# Reading the interface between a minibinder and an EthD family reductase

The starting design is a 92-residue minibinder that rests its second and third helices against a mostly helical patch of its target, a bacterial EthD family reductase.

Target sequence: MRGATVDISTQRTEHLMLKVYILSRRRSDLTHEQYMAHWQNVHAPLFSSQPDTKRYVRRYIQSHLTGDRPEGPVLGDVDGIVQLWFDDIDGFHAFANSPSYRNVIQPDEERFTDPAKCEYFFTTEHVIME

Starting design: MKEKAEKLVELFEKMKEIDSDYTGPLNAFKQPAEDSIESGEYDVDDIELAINIFENVLKEAIDDGAAEEFIDVAKEAKEVMKQLYKEAKEAQ

The two are predicted to dock like this:
């Protein structure tokens, strides 16, 4: 006869990694198509292949605009959204000060983004539902 | 393979001197070549990835009207990269 146990799961508490959002805006002299092409075909593979990216960045996701413009919601005007995960803020700083970032990634960002118009958000994820 | 990797380092540096706007990608191409020269190891997948990215950089440079000297050096570099890939693949 098998014993029945009541397994009560209320809310999952996860390790809180640092999640960085970057609301990215293109250089004023580029079309959105030129921005997207560089981001996907040049910047993304450069970013992901760098030694310091592999060392400090746990996850990298690009959110690409779909072009859908439903009625109702207020629609944002950014060109793209970057999502980066680090163990913590020290990992972010180590990456930001790394040779990979300074010598490869940052110079390439300047080829397609306007750094003065890119906004950074430092957040944690709290999973409410899966 | 070393001789071609040394040529690539030279060509990538020349491209950076002609147009510093490409410093990021060119550093990314140069460093693996330098590492391979030191180690004697040539990774086929790394070379293939570099060629694919380089072709996109070259296409952008052409579309953006980069200097003819830059484009000429880039085409030479692309050819050397393809030769290095072939040699590395045959040695695999």
């Amino acid at each position: 006869m098998r014993g029945a146990t009541v397994d009560i799961s209320t809310q999952r508490t996860e390790h809180l990694m640092l999640k960085v959002y970057i609301l990215s805006r293109r250089r004023s002299d580029l079309t959105h198509e030129q921005y997207m092409a560089h981001w996907q075909n040049v910047h993304a593979p450069l970013f992901s292949s760098q030694p310091d990216t592999k060392r400090y960045v746990r996850r990298y996701i690009q959110s690409h605009l779909t072009g859908d413009r439903p009625e109702g919601p207020v629609l944002g005007d950014v060109d793209g959204i970057v999502q980066l995960w680090f163990d913590d803020i020290d990992g972010f700083h180590a990456f930001a000060n790394s040779p990979s970032y300074r010598n490869v990634i940052q110079p390439d960002e300047e080829r397609f983004t306007d750094p003065a118009k890119c906004e950074y958000f430092f957040t944690t994820e709290h999973v409410i539902m899966e | 393979m070393k001789e071609k990797a040394e040529k690539l380092v030279e060509l990538f540096e020349k491209m950076k001197e002609i147009d510093s706007d490409y410093t990021g990608p060119l550093n990314a191409f140069k460093q693996p070549a330098e590492d391979s020269i030191e180690s004697g190891e040539y990774d086929v997948d790394d070379i293939e990835l570099a060629i694919n990215i380089f072709e996109n950089v070259l296409k952008e440079a052409i579309d953006d009207g980069a200097a003819e000297e830059f484009i000429d050096v880039a085409k030479e570099a692309k050819e050397v990269m393809k030769q290095l890939y072939k040699e590395a693949k045959e040695a695999q």

Residues belong to the binder unless marked as the target's. On helix 2, P25 sits against target L46 and D108, A28 meets target V104, and N27 hydrogen-bonds to the backbone of target N103. On helix 3, I53 and V57 cover a nonpolar patch formed by target V42, P45 and L46, while N56 and E60 supply polar contacts. Y22, in a loop, leans on target R111.

Every structure and effect described here is computed from models of the interface rather than measured. Each variant is built from and compared with the best design so far, called the reference.

## Helix 3 and its surroundings

Problem: F54 lies in helix 3 and has no lasting contact with the target. What does F54→H do?

Solution: It comes out ahead in the prediction and becomes the reference. The histidine makes no steady contact either, so the interface contacts do not explain the gain.

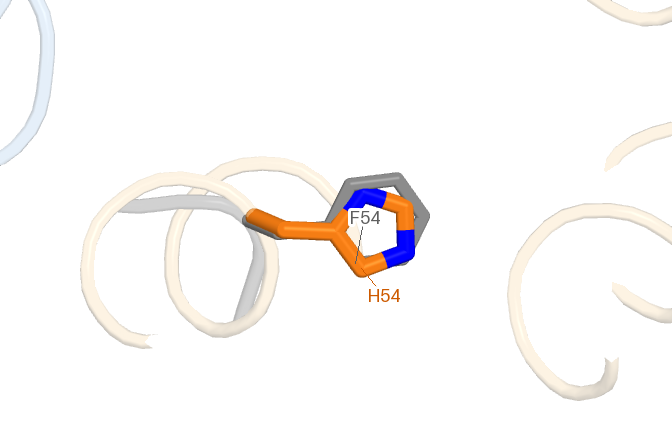
F54→H has no target residue near enough to draw; close-ups show old side chains in gray, new ones in orange and target residues in blue. Throughout, dashed lines are the polar contacts of just the one model drawn; the text follows the consensus of the predictions, so the two can differ.

Problem: D64, further along helix 3, only grazes target R111. What happens when D64→E lengthens the side chain?

Solution: The prediction is essentially unchanged, and the reference stays. Glutamate's extra carbon lets it form a salt bridge with target R111, but such pairs may add little when water competes for both charges.

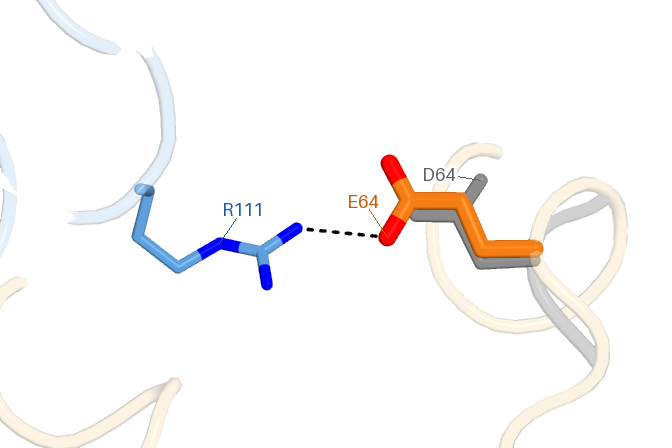
D64→E beside target R111.

Problem: P32→N/E48→K/E55→I/D64→E combines that same replacement near target R111 with changes at three positions lacking steady contacts, one in helix 2 and two in helix 3. How does the set fare?

Solution: It outperforms the reference in silico, and all four replacements are carried forward. E64 again pairs with target R111, while the others still make no steady contact. Since D64→E alone is neutral, the bridge is an insufficient explanation, and no single replacement can take the credit.

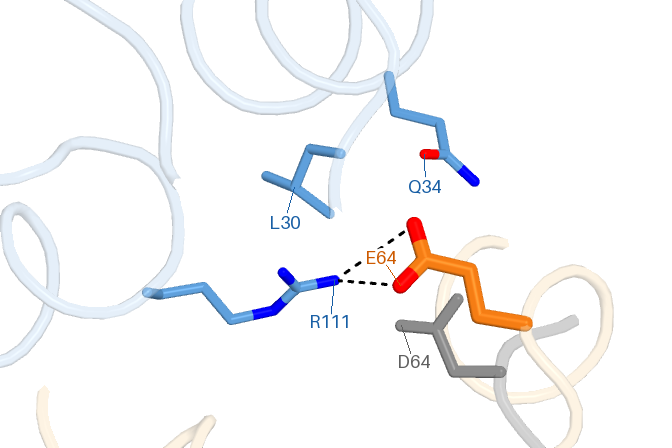
D64→E with target L30, Q34 and R111.

## The face of helix 2 and nearby contacts

Problem: G24 in helix 2 lightly touches target L46, N103, V104, P107 and D108. What follows from giving it a side chain with G24→N?

Solution: The replacement is computed to be strongly unfavorable and is dropped. The binder can no longer be placed reliably on the target. Glycine probably allows the helix an approach too close to accommodate asparagine.

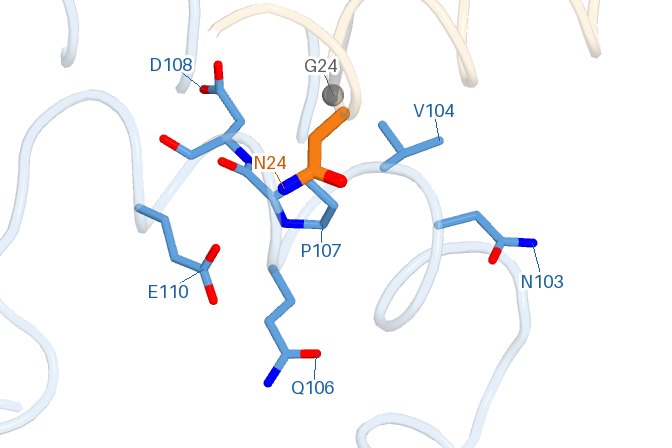
G24→N, overlaid on the reference pose, near target N103, V104, P107 and D108.

Problem: N27 bonds to the backbone of target N103, L49 brushes target P45 and S49, V57 rests on target V42, and E64 pairs with target R111. What does N27→P/L49→R/V57→M/E64→Q do across the two helices?

Solution: This variant comes out far behind in the prediction, with no dependable binding geometry, and is set aside. Proline cannot donate asparagine's hydrogen bond and methionine may crowd target V42, but the individual effects cannot be separated.

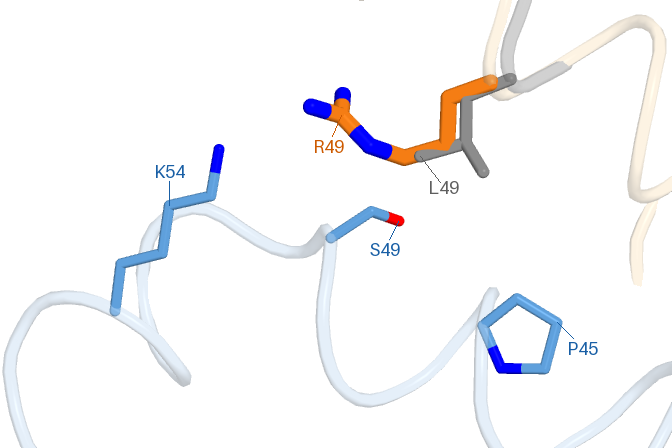
L49→R with target P45, S49 and K54.

Problem: A28 in helix 2 puts its methyl group against target V104. How does the larger, branched side chain of A28→V compare?

Solution: It is expected to hurt badly, so alanine stays. Valine keeps the contact with target V104 and also reaches target L46. The likely trouble is that its branches fit a tight space poorly, and valine also suits helices less well than alanine. An added contact need not mean a better fit.

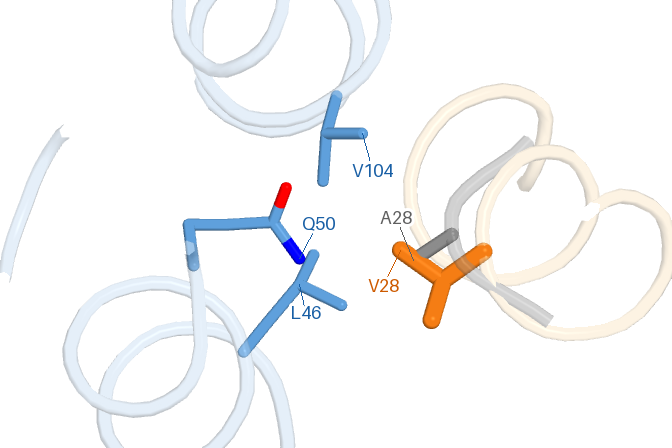
A28→V among target L46, Q50 and V104.

Problem: P25 meets target L46 and D108, A28 meets target V104, and Q31 has no steady partner. E60 lies against target H38, hydrogen-bonds to it and forms a salt bridge with target R111. What comes of P25→D/A28→L/Q31→H/E60→A?

Solution: The variant underperforms severely in silico and is discarded, with no trustworthy pose to inspect. Leucine at 28 may repeat the crowding suspected for valine. Aspartate could also repel target D108, and alanine cannot make E60's polar contacts, so the cause remains open.

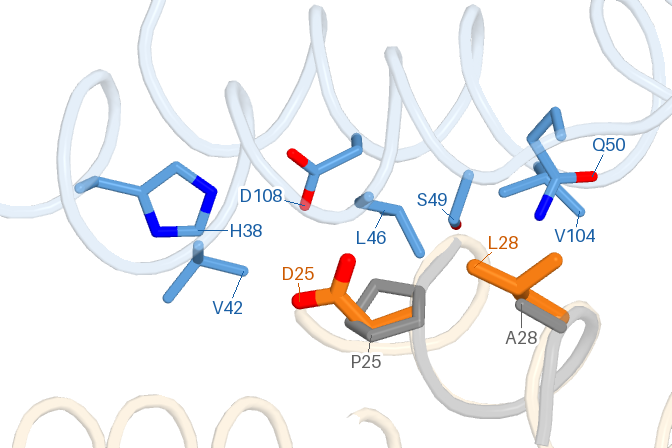
P25→D and A28→L, overlaid on the reference pose, with target residues including L46, V104 and D108.

## The loop and the rim of the site

Problem: D21 in the loop skims target R111, and T23 in helix 2 rests on target P107. E60 engages target H38 and, like E64, pairs with target R111. What is the effect of D21→T/T23→H/E60→R/E64→D?

Solution: The result is about level in the prediction, leaving the reference in place. T21 lies against target R111 and hydrogen-bonds to it through the binder backbone, while H23 stays on target P107. R60 hydrogen-bonds to target H38 and the backbone of target R111, but sits near the like charge of target R27. D64 has no steady contact. The new hydrogen bonds may offset the lost salt bridges.

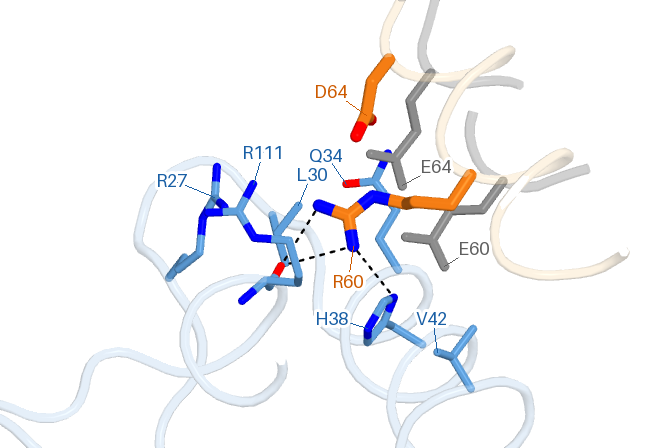
E60→R and E64→D with target residues including R27, H38 and R111.

Problem: Y22 leans on target R111, which also pairs with E64. In this reference, T23 contacts target P107 and I53 contacts target P45. Where does Y22→D/T23→L/I53→M/E64→Y land?

Solution: It comes out behind in the prediction and is not kept. D22 forms a salt bridge with target R111, L23 retains target P107, M53 covers target P45 and L46, and Y64 lies against target Q34 and R111. However, the unchanged V57 loses its contact with target V42. A shift in how helix 3 sits may outweigh the additions.

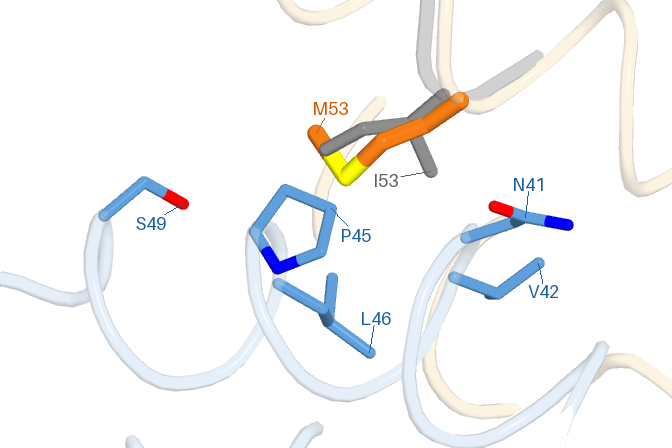
I53→M with target residues including V42, P45 and L46.

Problem: L49 in helix 3 makes glancing contact with target P45 and S49. Does shortening it with L49→V matter?

Solution: The computed effect is negligible, and leucine remains. Valine just brushes target S49, suggesting that the light touch on target P45 contributes little.

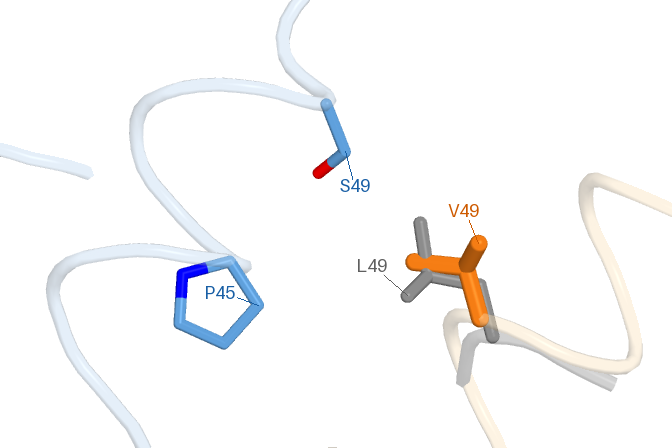
L49→V beside target P45 and S49.

Problem: D21 grazes target R111, E64 pairs with it, and Q31 has no regular contact. N56 rests on target N41 and hydrogen-bonds to its backbone. What does D21→G/Q31→D/N56→Q/E64→V change?

Solution: In silico it roughly ties with the reference, which stays. G21 and V64 lightly touch target R111, and D31 skims target V104. Q56 still lies against target N41 but lacks the hydrogen bond. That bond appears dispensable, at least in this combination.

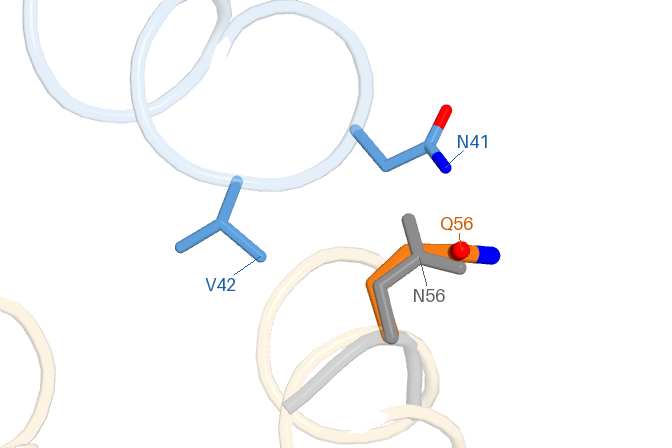
N56→Q next to target N41 and V42.

Problem: E64 holds a salt bridge to target R111. What happens with E64→S alone?

Solution: It is expected neither to help nor to hurt, so glutamate is retained. The short, uncharged serine has no steady target contact. Together with the neutral result for D64→E, this suggests that the bridge adds little.

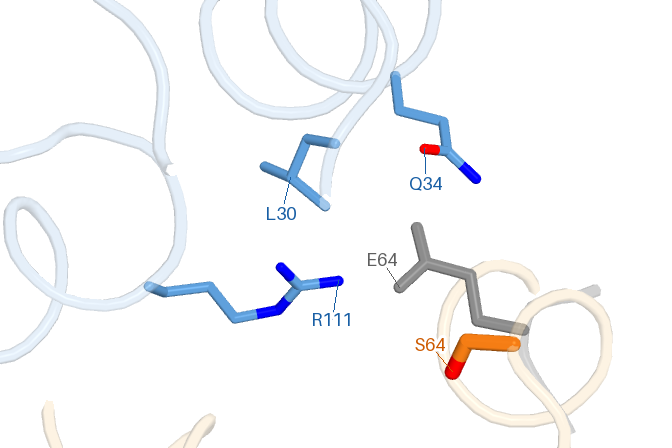
E64→S with target L30, Q34 and R111.

## Along helix 2

Problem: Q31 in helix 2 has no consistent partner on the target. What does the nonpolar replacement Q31→M do?

Solution: The prediction hardly moves, and the reference is unchanged. Methionine only grazes Q50 in a target loop, probably burying too little surface to matter.

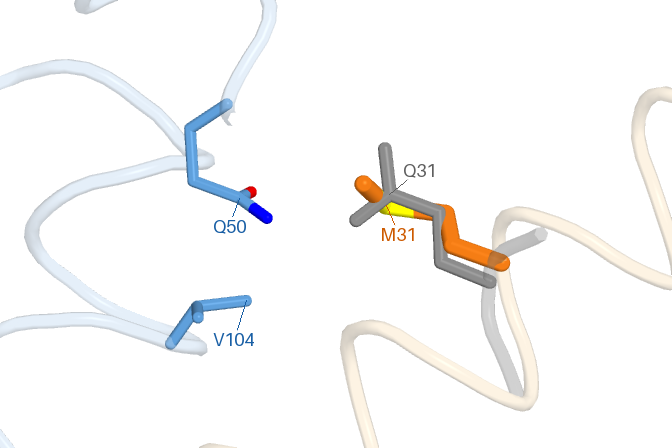
Q31→M near target Q50 and V104.

Problem: D21, E60 and E64 all reach target R111, with E60 also engaging target H38. G24 sits close to target L46 and the helix carrying target V104 and P107. How does the chemically conservative set D21→E/G24→A/E60→D/E64→Q fare?

Solution: It is computed to be highly unfavorable and is dropped, with the binder's placement left uncertain. As with G24→N, a side chain at position 24 may obstruct the approach of helix 2. Alanine is not tested alone, however, and shortening E60 could also contribute.

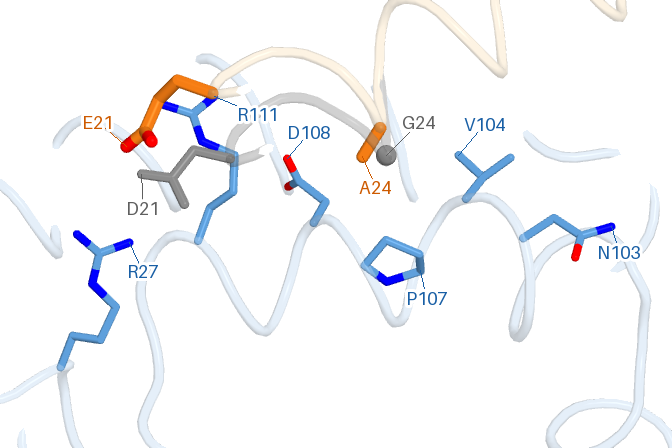
G24→A and D21→E with target residues including V104, P107, D108 and R111.

Problem: P25, near the beginning of helix 2, sets its ring against target L46 and D108. What does P25→L do?

Solution: Leucine underperforms in silico, so proline stays. L25 only brushes target L46, no longer meets target D108, and T23 loses its contact with target P107. The compact proline ring may seat this end of the helix better than leucine does.

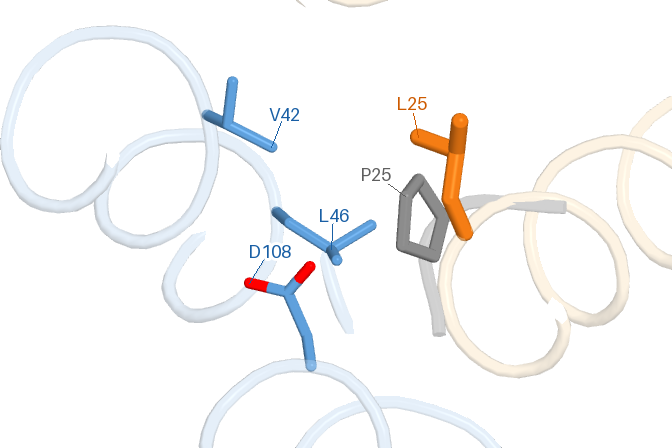
P25→L with target V42, L46 and D108.

Problem: P25→Y puts an aromatic side chain in place of the same proline, which contacts target L46 and D108. How does it compare?

Solution: Tyrosine comes out about even in the prediction, and the reference holds. As with leucine, the contact with target D108 disappears and T23 leaves target P107, so those losses alone cannot explain leucine's result. Y25 does stay firmly against target L46, which may be the contact that matters here.

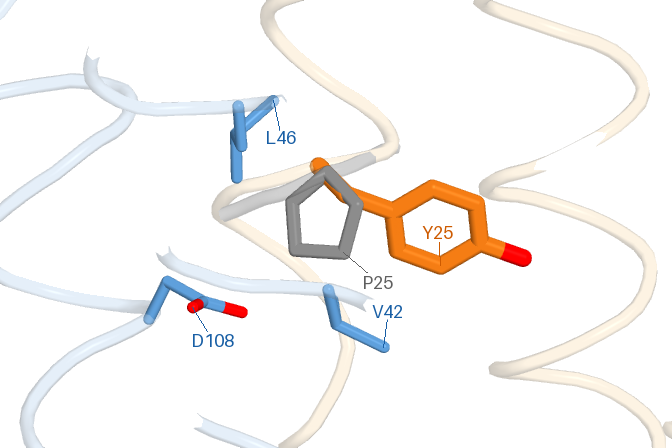
P25→Y with target V42, L46 and D108.

## The whole interface

The best design carries P32→N/E48→K/F54→H/E55→I/D64→E. It comes out far ahead of the start in the prediction, with a confidently modelled interface, although direct contacts explain little of the gain.

Final design: MKEKAEKLVELFEKMKEIDSDYTGPLNAFKQNAEDSIESGEYDVDDIKLAINIHINVLKEAIDEGAAEEFIDVAKEAKEVMKQLYKEAKEAQ

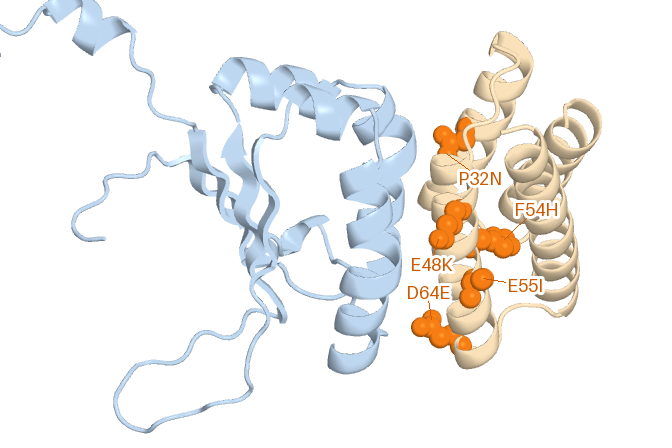
The final complex, with the target in pale blue, the binder in pale orange and side chains that differ from the start as orange spheres.

The predictions favor a binder whose helix 2 fits closely against the target. That means glycine at 24, a small alanine at 28 facing target V104, and a ring at 25, proline or tyrosine, against target L46. The best design also retains T23 on target P107 and N27's hydrogen bond to target N103.

On helix 3, the favored arrangement keeps nonpolar I53 and V57 over target P45 and V42, an amide side chain at 56 against target N41, and a long polar side chain at 60 that can hydrogen-bond to target H38. These preferences are less certain, since those positions change only in combinations. Positions 31, 49 and 64 tolerate the single replacements tried, and the salt bridge from 64 to target R111 appears optional. The predictions argue against leucine at 25 and, above all, against added bulk at 24 or 28.